A binder to this site on the resolvase/invertase-type recombinase catalytic domain-containing protein from Rhizobium faced a problem of mixed chemistry. A helix presented acidic and hydrophobic side chains side by side, while a nearby strand offered both nonpolar surface and backbone groups able to form hydrogen bonds.

Target sequence: MRERRTNQSWYEIGKQQGSRAGRRGGEVQRHARDFVDEDDNAAWIDGVLEGVMSCGARIVSVIAVQDLMPGSKGGLIQVILVEPSGRYAGD

Starting nanobody: EVQLVESGGGLVQPGRSLTLSCAASGFTVSGNFMGWYRQAPGKQRELVAAILRSKIIYADSVKGRFTISRDNAKNSIYLQMNSLRPEDTALYYCAAIDRRFVRMYWGQGTQVTVSS

Backbone model:
């Protein structure tokens, strides 16, 4: 689904990703080169954190790892590991 | 150069209160994610409380007993722990996320032991 050039702020993109991870757990990741500048990157991170916290979920770790895959142009992959909130219904 | 230094841990009796402090340097606590985590022997590290701007969350096991707060002038966060129980015994860590460096920073931890 591409067609329409839909612009979403990086904050809102991050918030949607964070909310999904807050419900399911797992990793939210994005290559640093996907951002035009540091403000967009920071907005994405803020969104992810907000989305996770809105679900009452837990942020386990935030790391950046060097992309060393063969043929890669390099750069950093940003990874936010999330555990879903424990609720009485799940226990 | 980011450093988080926890203090205030100790041995306390059940039902008593304790306040943990985390002083940050090389990092501004205002507007950034800060959290308290704990790890009991044989268990995984778990989030206790976190603050991001005006949003605060707590683990279900501590809601109503623990309060996270932030003092921007002292560049610090706190954890007020009331009605302490033996199961709150753990090493408590302060954590921060610096969105500019995409990294989670951890203190060395402060031990809280709740025992008769």
């Amino acid at each position: 689904m591409r067609e329409r050039r839909t612009n979403q702020s990086w904050y809102e993109i991050g918030k949607q990703q964070g909310s999904r991870a807050g419900r399911r757990g797992g990793e939210v990741q994005r290559h640093a080169r996907d951002f035009v500048d540091e403000d967009d990157n920071a907005a994405w991170i803020d969104g992810v954190l907000e989305g996770v916290m809105s679900c009452g979920a837990r942020i386990v770790s935030v790391i950046a790892v060097q992309d060393l895959m063969p043929g890669s142009k390099g750069g950093l992959i940003q990874v936010i590991l999330v555990e879903p909130s424990g609720r009485y219904a799940g226990d | 150069e980011v450093q988080l230094v926890e203090s205030g841990g100790g041995l306390v009796q059940p039902g008593r209160s304790l306040t943990l402090s985390c002083a940050a340097s090389g990092f501004t606590v205002s507007g950034n994610f800060m959290g308290w985590y704990r790890q009991a022997p044989g268990k995984q590290r778990e989030l206790v409380a976190a603050i991001l701007r005006s949003k605060i969350i707590y683990a279900d096991s501590v809601k109503g007993r623990f309060t996270i707060s932030r003092d921007n002038a002292k560049n610090s966060i706190y954890l007020q722990m009331n009605s302490l129980r033996p199961e709150d015994t753990a090493l408590y860590y302060c954590a921060a996320i610096d969105r500019r460096f995409v990294r989670m920073y951890w203190g060395q931890g402060t031990q809280v032991t709740v025992s008769s």

Every structure here was predicted, and every verdict on binding was drawn from those predictions rather than from experiment. A script chose the mutations, and each design was compared with its template, the best design up to that point. Numbering runs sequentially along each chain, not by an antibody scheme.

In the starting model, the nanobody's Phe33, Leu52 and Ile97 together covered the target's Leu49, Met53 and Ile59. Its Arg53 and Arg99 paired with target Asp46, and its Lys55 with target Glu50.

## Design 1: positions 52, 101 and 104

With phenylalanine in place of Leu52, threonine in place of Phe101 and aspartate in place of Met104, the nanobody scored below the start, which remained the template. Leu52 had touched target Leu49 and Met53, and Met104 target Val62. The variant could not be placed reliably, so its contacts offered no explanation.

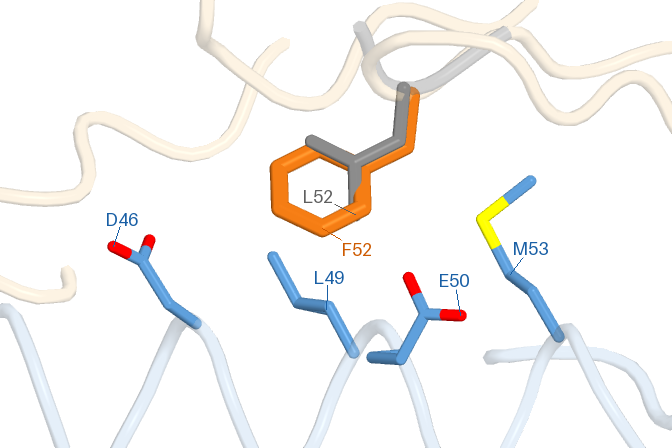
Phenylalanine (new, orange) in place of Leu52 (old, gray), with target Asp46, Leu49, Glu50 and Met53 in blue. Each close-up shows one of several predicted models, with close polar atoms joined by dashes; only those that persist from model to model count as bonds in the text.

## Design 2: positions 33, 52 and 57

Tryptophan in place of Phe33, histidine in place of Leu52 and glutamine in place of Ile57 greatly improved the modelled interface. In a shifted pose, Trp33 lay against target Leu49 and Ile59. His52 kept leucine's contacts and hydrogen-bonded to target Asp46, while Gln57 exchanged packing on target Met53 for a bond to the backbone of target Ala57.

The binder's CDR3 loop also gained hydrogen bonds to target Asn41, Ala42 and Gln78. Better polar pairing probably helped, though no single mutation could be credited. This design became the template.

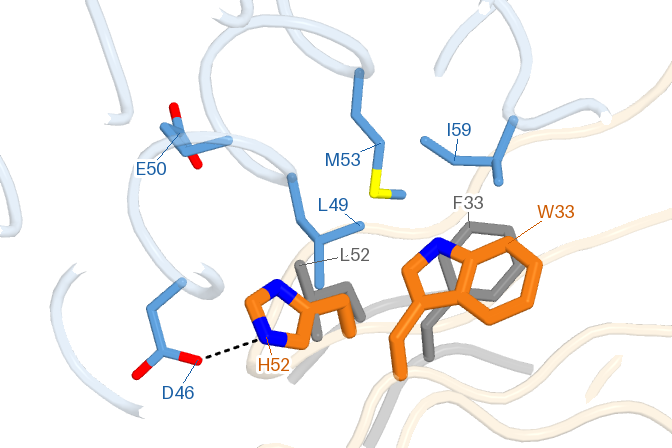
Histidine in place of Leu52 and tryptophan in place of Phe33, with target Asp46, Leu49, Met53 and Ile59.

## Design 3: position 52

Phenylalanine in place of His52 scored level with the template and was not kept. The new ring still covered target Asp46, Leu49 and Met53 but lacked the hydrogen bond, suggesting that packing could suffice here.

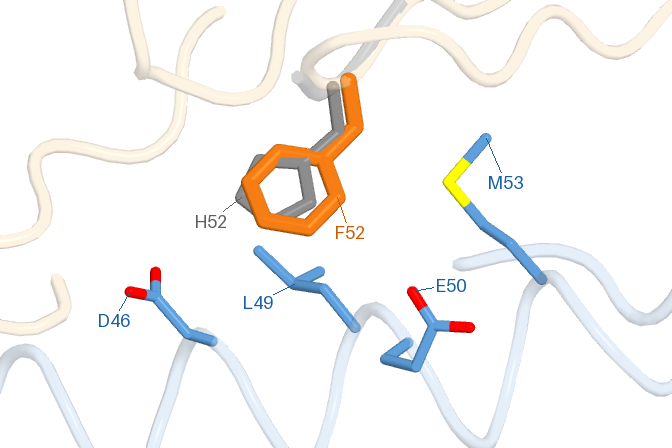
Phenylalanine in place of His52, with target Asp46, Leu49 and Met53.

## Design 4: position 55

Arginine in place of Lys55 left the modelled interaction essentially unchanged, and lysine stayed. Both cations paired with target Glu50 and touched target Met53, which probably made them interchangeable.

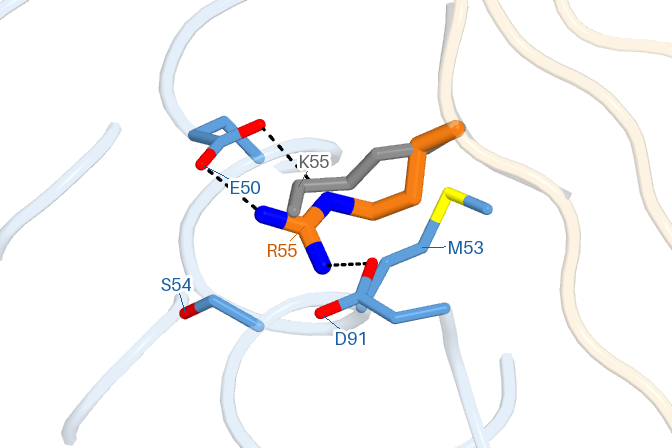
Arginine in place of Lys55, with target Glu50, Met53 and Ser54.

## Design 5: position 33

Methionine in place of Trp33 was predicted to destabilize the complex severely, and no dependable pose emerged. A slender, flexible chain presumably could not replace the broad indole ring against target Leu49 and Ile59.

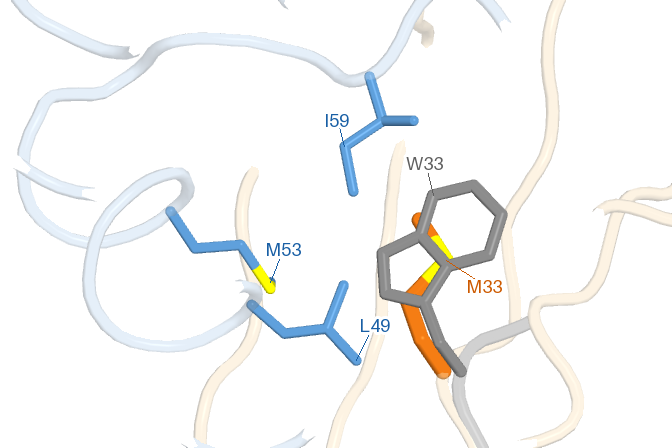
Methionine in place of Trp33, with target Leu49, Met53 and Ile59.

## Design 6: positions 53, 99 and 102

Phenylalanine in place of Arg53, methionine in place of Arg99 and alanine in place of Val102 made the modelled interaction much weaker. Both salt bridges to target Asp46 vanished, and of valine's partners alanine reached only target Ile45 and Gln78. Either loss may have mattered, and new packing by Met99 on the target helix did not compensate.

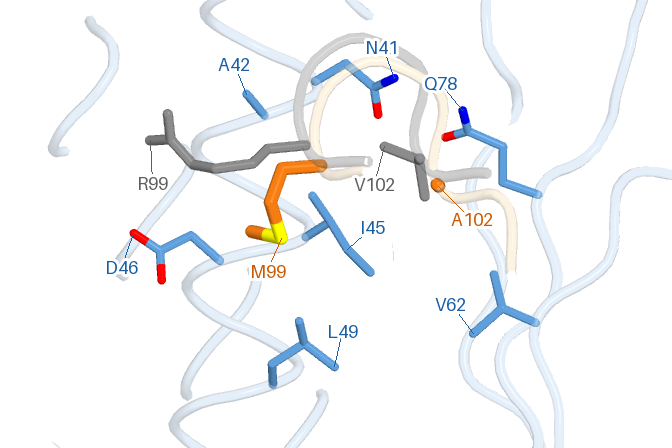
Alanine in place of Val102 and methionine in place of Arg99, with target Ile45, Asp46, Leu49 and Gln78.

## Design 7: position 104

With asparagine in place of Met104, the design scored far below the template. Methionine had rested on target Ser61 and Val62. Asparagine bonded to the backbone of that valine, but the pose moved and binder Val102 left target Trp44 and Ile45. The added bond apparently counted for less than the lost packing.

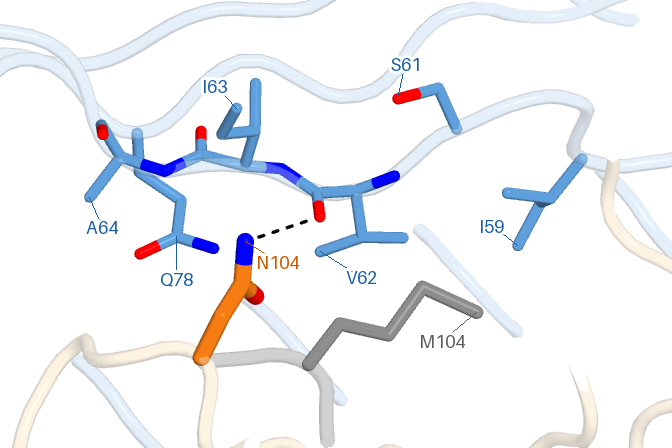
Asparagine in place of Met104, with target Ser61, Val62 and Ile63.

## Design 8: position 57

The modelled interface deteriorated sharply with tyrosine in place of Gln57. Contact with target Gly56 replaced the hydrogen bond to target Ala57, and CDR3 lost bonds to target Ala42 and Gln78. A slim amide seemed to suit this stretch of backbone better than a bulky ring.

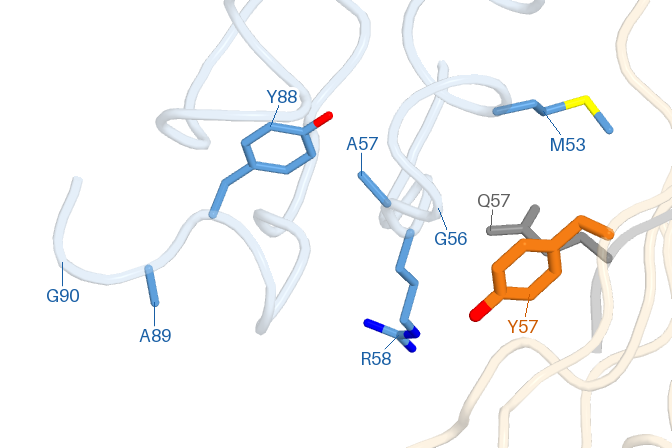
Tyrosine in place of Gln57, with target Gly56, Ala57 and Arg58.

## Design 9: positions 56, 58 and 100

Leucine in place of Ile56, tryptophan in place of Tyr58 and leucine in place of Arg100 made the nanobody less likely to bind, by the model. The first two positions, previously without steady partners, reached the target's tail between Ala89 and Asp91. However, position 100 left target Glu38 and binder Arg99 lost its backbone bond to target Ala42, perhaps outweighing those gains.

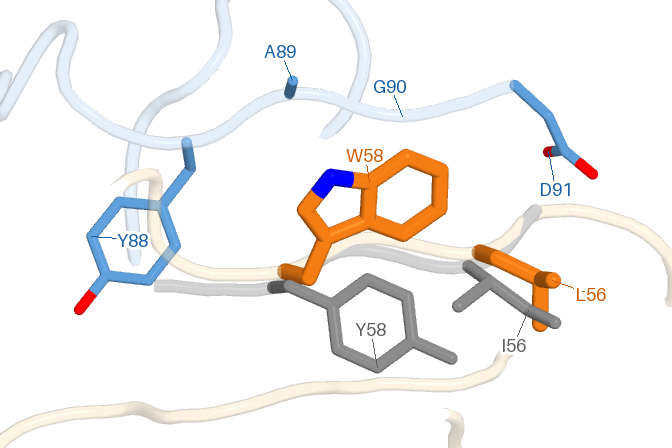
Tryptophan in place of Tyr58 and leucine in place of Ile56, with target Ala89, Gly90 and Asp91.

## Design 10: positions 33, 57 and 104

A design with methionine in place of Trp33, phenylalanine in place of Gln57 and threonine in place of Met104 scored far below the template. Its placement was too uncertain for contacts to be read. Methionine at position 33 had been damaging alone and might have sufficed here.

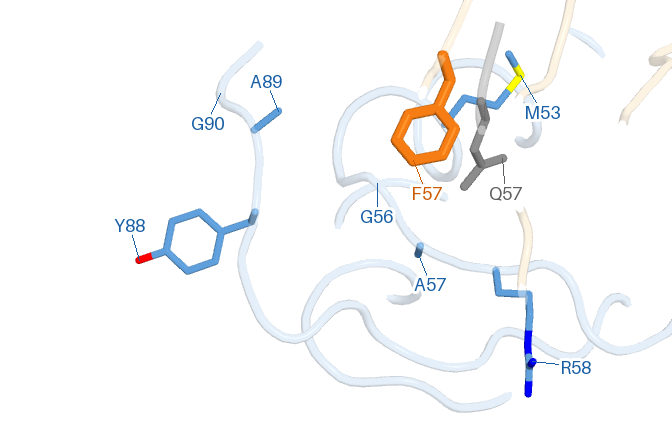
Phenylalanine in place of Gln57, with target Gly56, Ala57 and Arg58.

## Design 11: positions 31, 33 and 99

Lysine in place of Gly31, serine in place of Trp33 and tyrosine in place of Arg99 were predicted to destabilize the complex greatly. No trustworthy pose was found. Removing both the indole over target Leu49 and a cation beside target Asp46 was a plausible cause, though the three effects could not be separated.

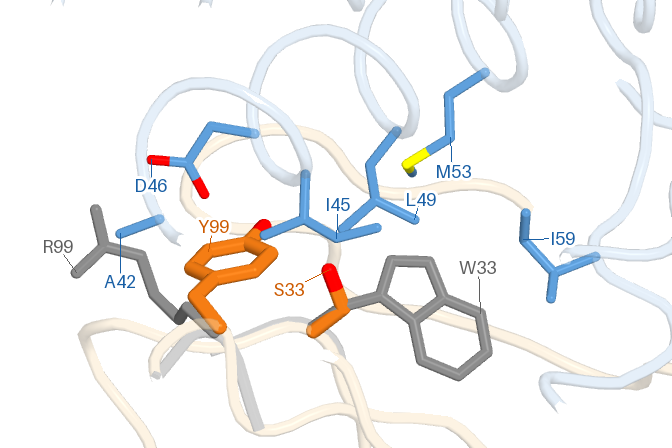
Tyrosine in place of Arg99 and serine in place of Trp33, laid onto the template's pose beside target Asp46, Leu49 and Ile59.

## Design 12: positions 33, 52 and 104

With phenylalanine in place of Trp33, leucine in place of His52 and glutamine in place of Met104, the modelled interaction became far weaker. The two restored starting residues still covered target Leu49 and Met53, without histidine's bond to target Asp46. Gln104 kept methionine's partners and bonded to the backbone of target Val62. These modest contact changes did not explain so large a loss.

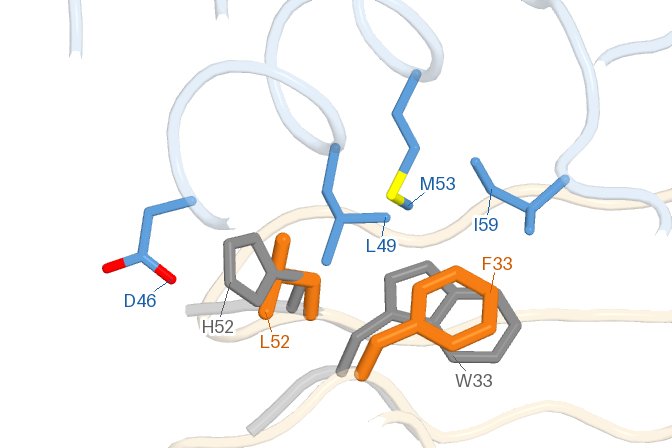
Leucine in place of His52 and phenylalanine in place of Trp33, with target Asp46, Leu49, Met53 and Ile59.

## Design 13: position 104

Aspartate in place of Met104 made binding far less likely, by the model. The residue left target Ser61 and Val62 for Ala64, and in the altered pose binder Trp33 lost target Ile59, while His52 lost its bond to target Asp46. A carboxylate is costly to strip of water, which may have driven it from methionine's niche.

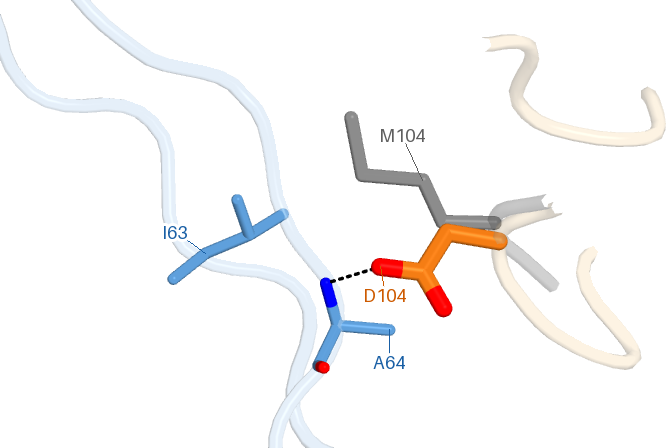
Aspartate in place of Met104, with the template laid onto the new pose beside target Ile63 and Ala64.

## Design 14: position 59

Glycine in place of Ala59 made no appreciable difference to the modelled interface and was not adopted. Neither residue held a consistent contact with the target.

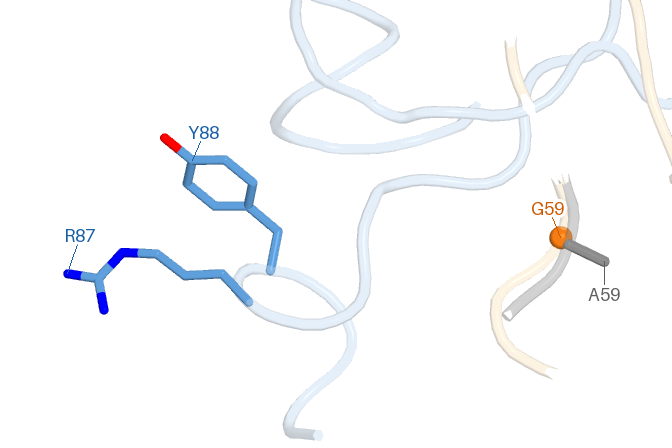
Glycine in place of Ala59, with target Arg87 and Tyr88.

## Design 15: position 102

Asparagine in place of Val102 weakened the modelled interaction markedly. Valine had nestled among target Phe35, Asn41, Trp44, Ile45 and Gln78. Asparagine bonded to the two amide residues but lost both aromatic ones, suggesting that this pocket preferred a nonpolar occupant.

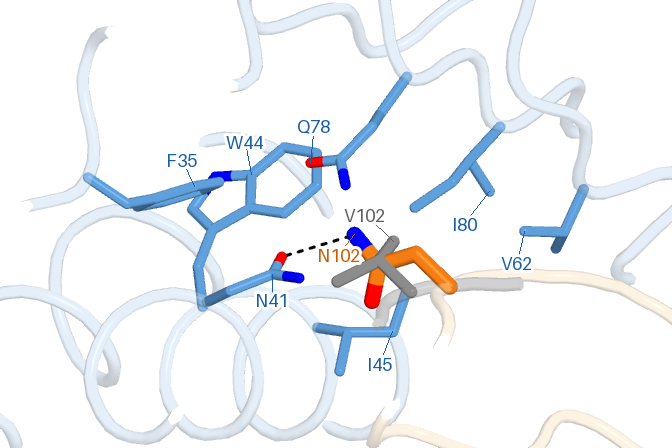
Asparagine in place of Val102, with target Phe35, Asn41, Trp44, Ile45 and Gln78.

## Design 16: position 100

Tryptophan in place of Arg100 scored below the template. It kept arginine's contacts with target Glu38 and Asn41 and added Asp39 and Ala42, but binder Arg99 lost its backbone bond to that alanine. This loss, or the removal of positive charge near acidic residues, may have been responsible.

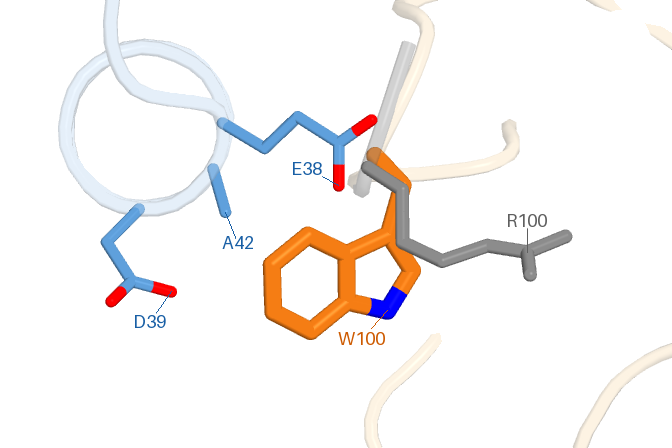
Tryptophan in place of Arg100, with target Glu38, Asp39 and Ala42.

## Design 17: position 101

With threonine in place of Phe101, the modelled interface improved, and this design became the template. The backbone bond to target Gln78 persisted, and neighbouring Val102 gained contact with target Arg30. Since neither side chain at 101 packed against the target, the benefit was probably indirect, perhaps through the loop's shape. Design 1 had included the same mutation, showing that a poor combination need not condemn each part.

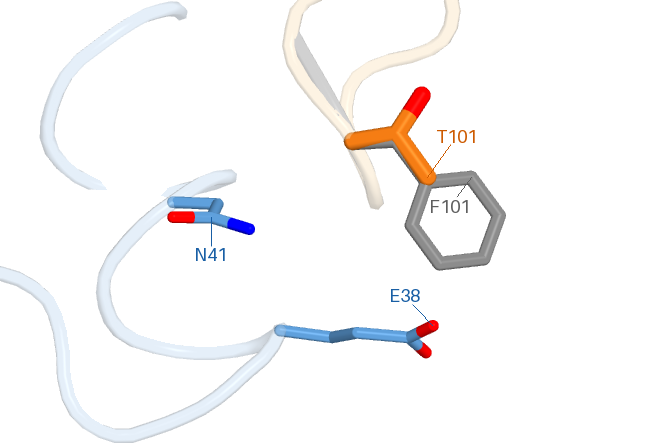
Threonine in place of Phe101, with target Glu38 and Asn41.

## Design 18: position 99

Valine in place of Arg99 scored far below the new template. Arginine's salt bridge to target Asp46 and backbone bond to target Ala42 gave way to packing on target Ile45, and binder Val102 lost target Arg30, Asn41 and Trp44. Arginine thus appeared both to supply charge and to position the loop.

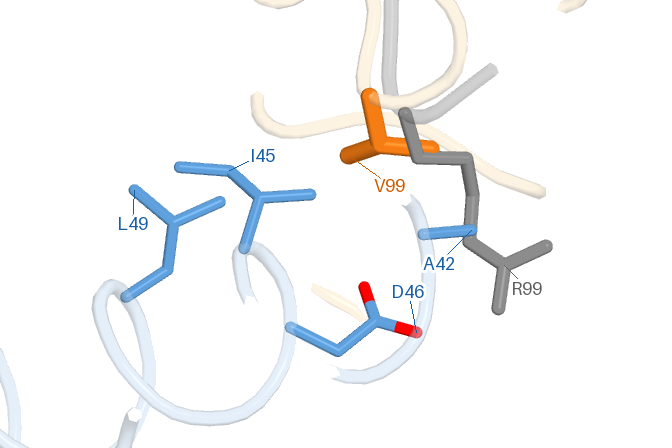
Valine in place of Arg99, with target Ala42, Ile45 and Asp46.

## What the site favored

Design 17 was the best overall and scored far above the start, carrying forward Trp33, His52, Gln57 and Thr101.

Final nanobody: EVQLVESGGGLVQPGRSLTLSCAASGFTVSGNWMGWYRQAPGKQRELVAAIHRSKIQYADSVKGRFTISRDNAKNSIYLQMNSLRPEDTALYYCAAIDRRTVRMYWGQGTQVTVSS

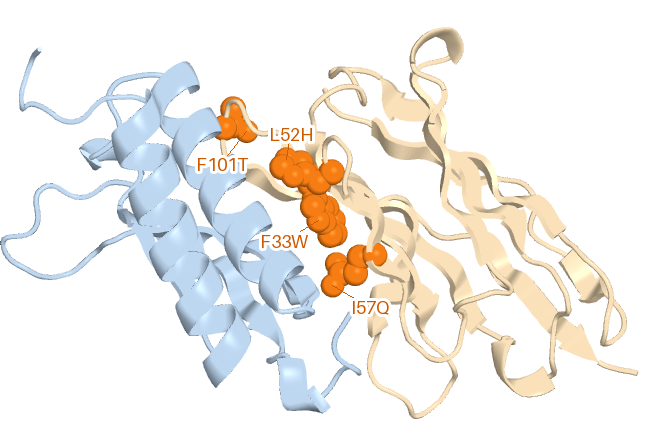
The final complex, with the target pale blue, the binder pale orange and side chains that differ from the start as orange spheres.

The predictions favored three hydrophobic anchors on the binder: tryptophan at 33 over target Leu49 and Ile59, valine at 102 against target Trp44 and Ile45, and methionine at 104 on target Ser61 and Val62. Around them, they favored arginine at 99 for target Asp46, glutamine at 57 for the target backbone, arginine at 100 near target Glu38, and threonine over phenylalanine at 101. Histidine or phenylalanine served at 52, and lysine or arginine at 55. Binder Arg53 also paired with target Asp46 but was never tested alone.

The models disfavored methionine at 33, polar or charged replacements at 102 and 104, aromatic rings at 57 and 100, and loss of the cation at 99. Extra contacts did not pay when they came at the expense of the anchors or of the hydrogen bonds made by CDR3.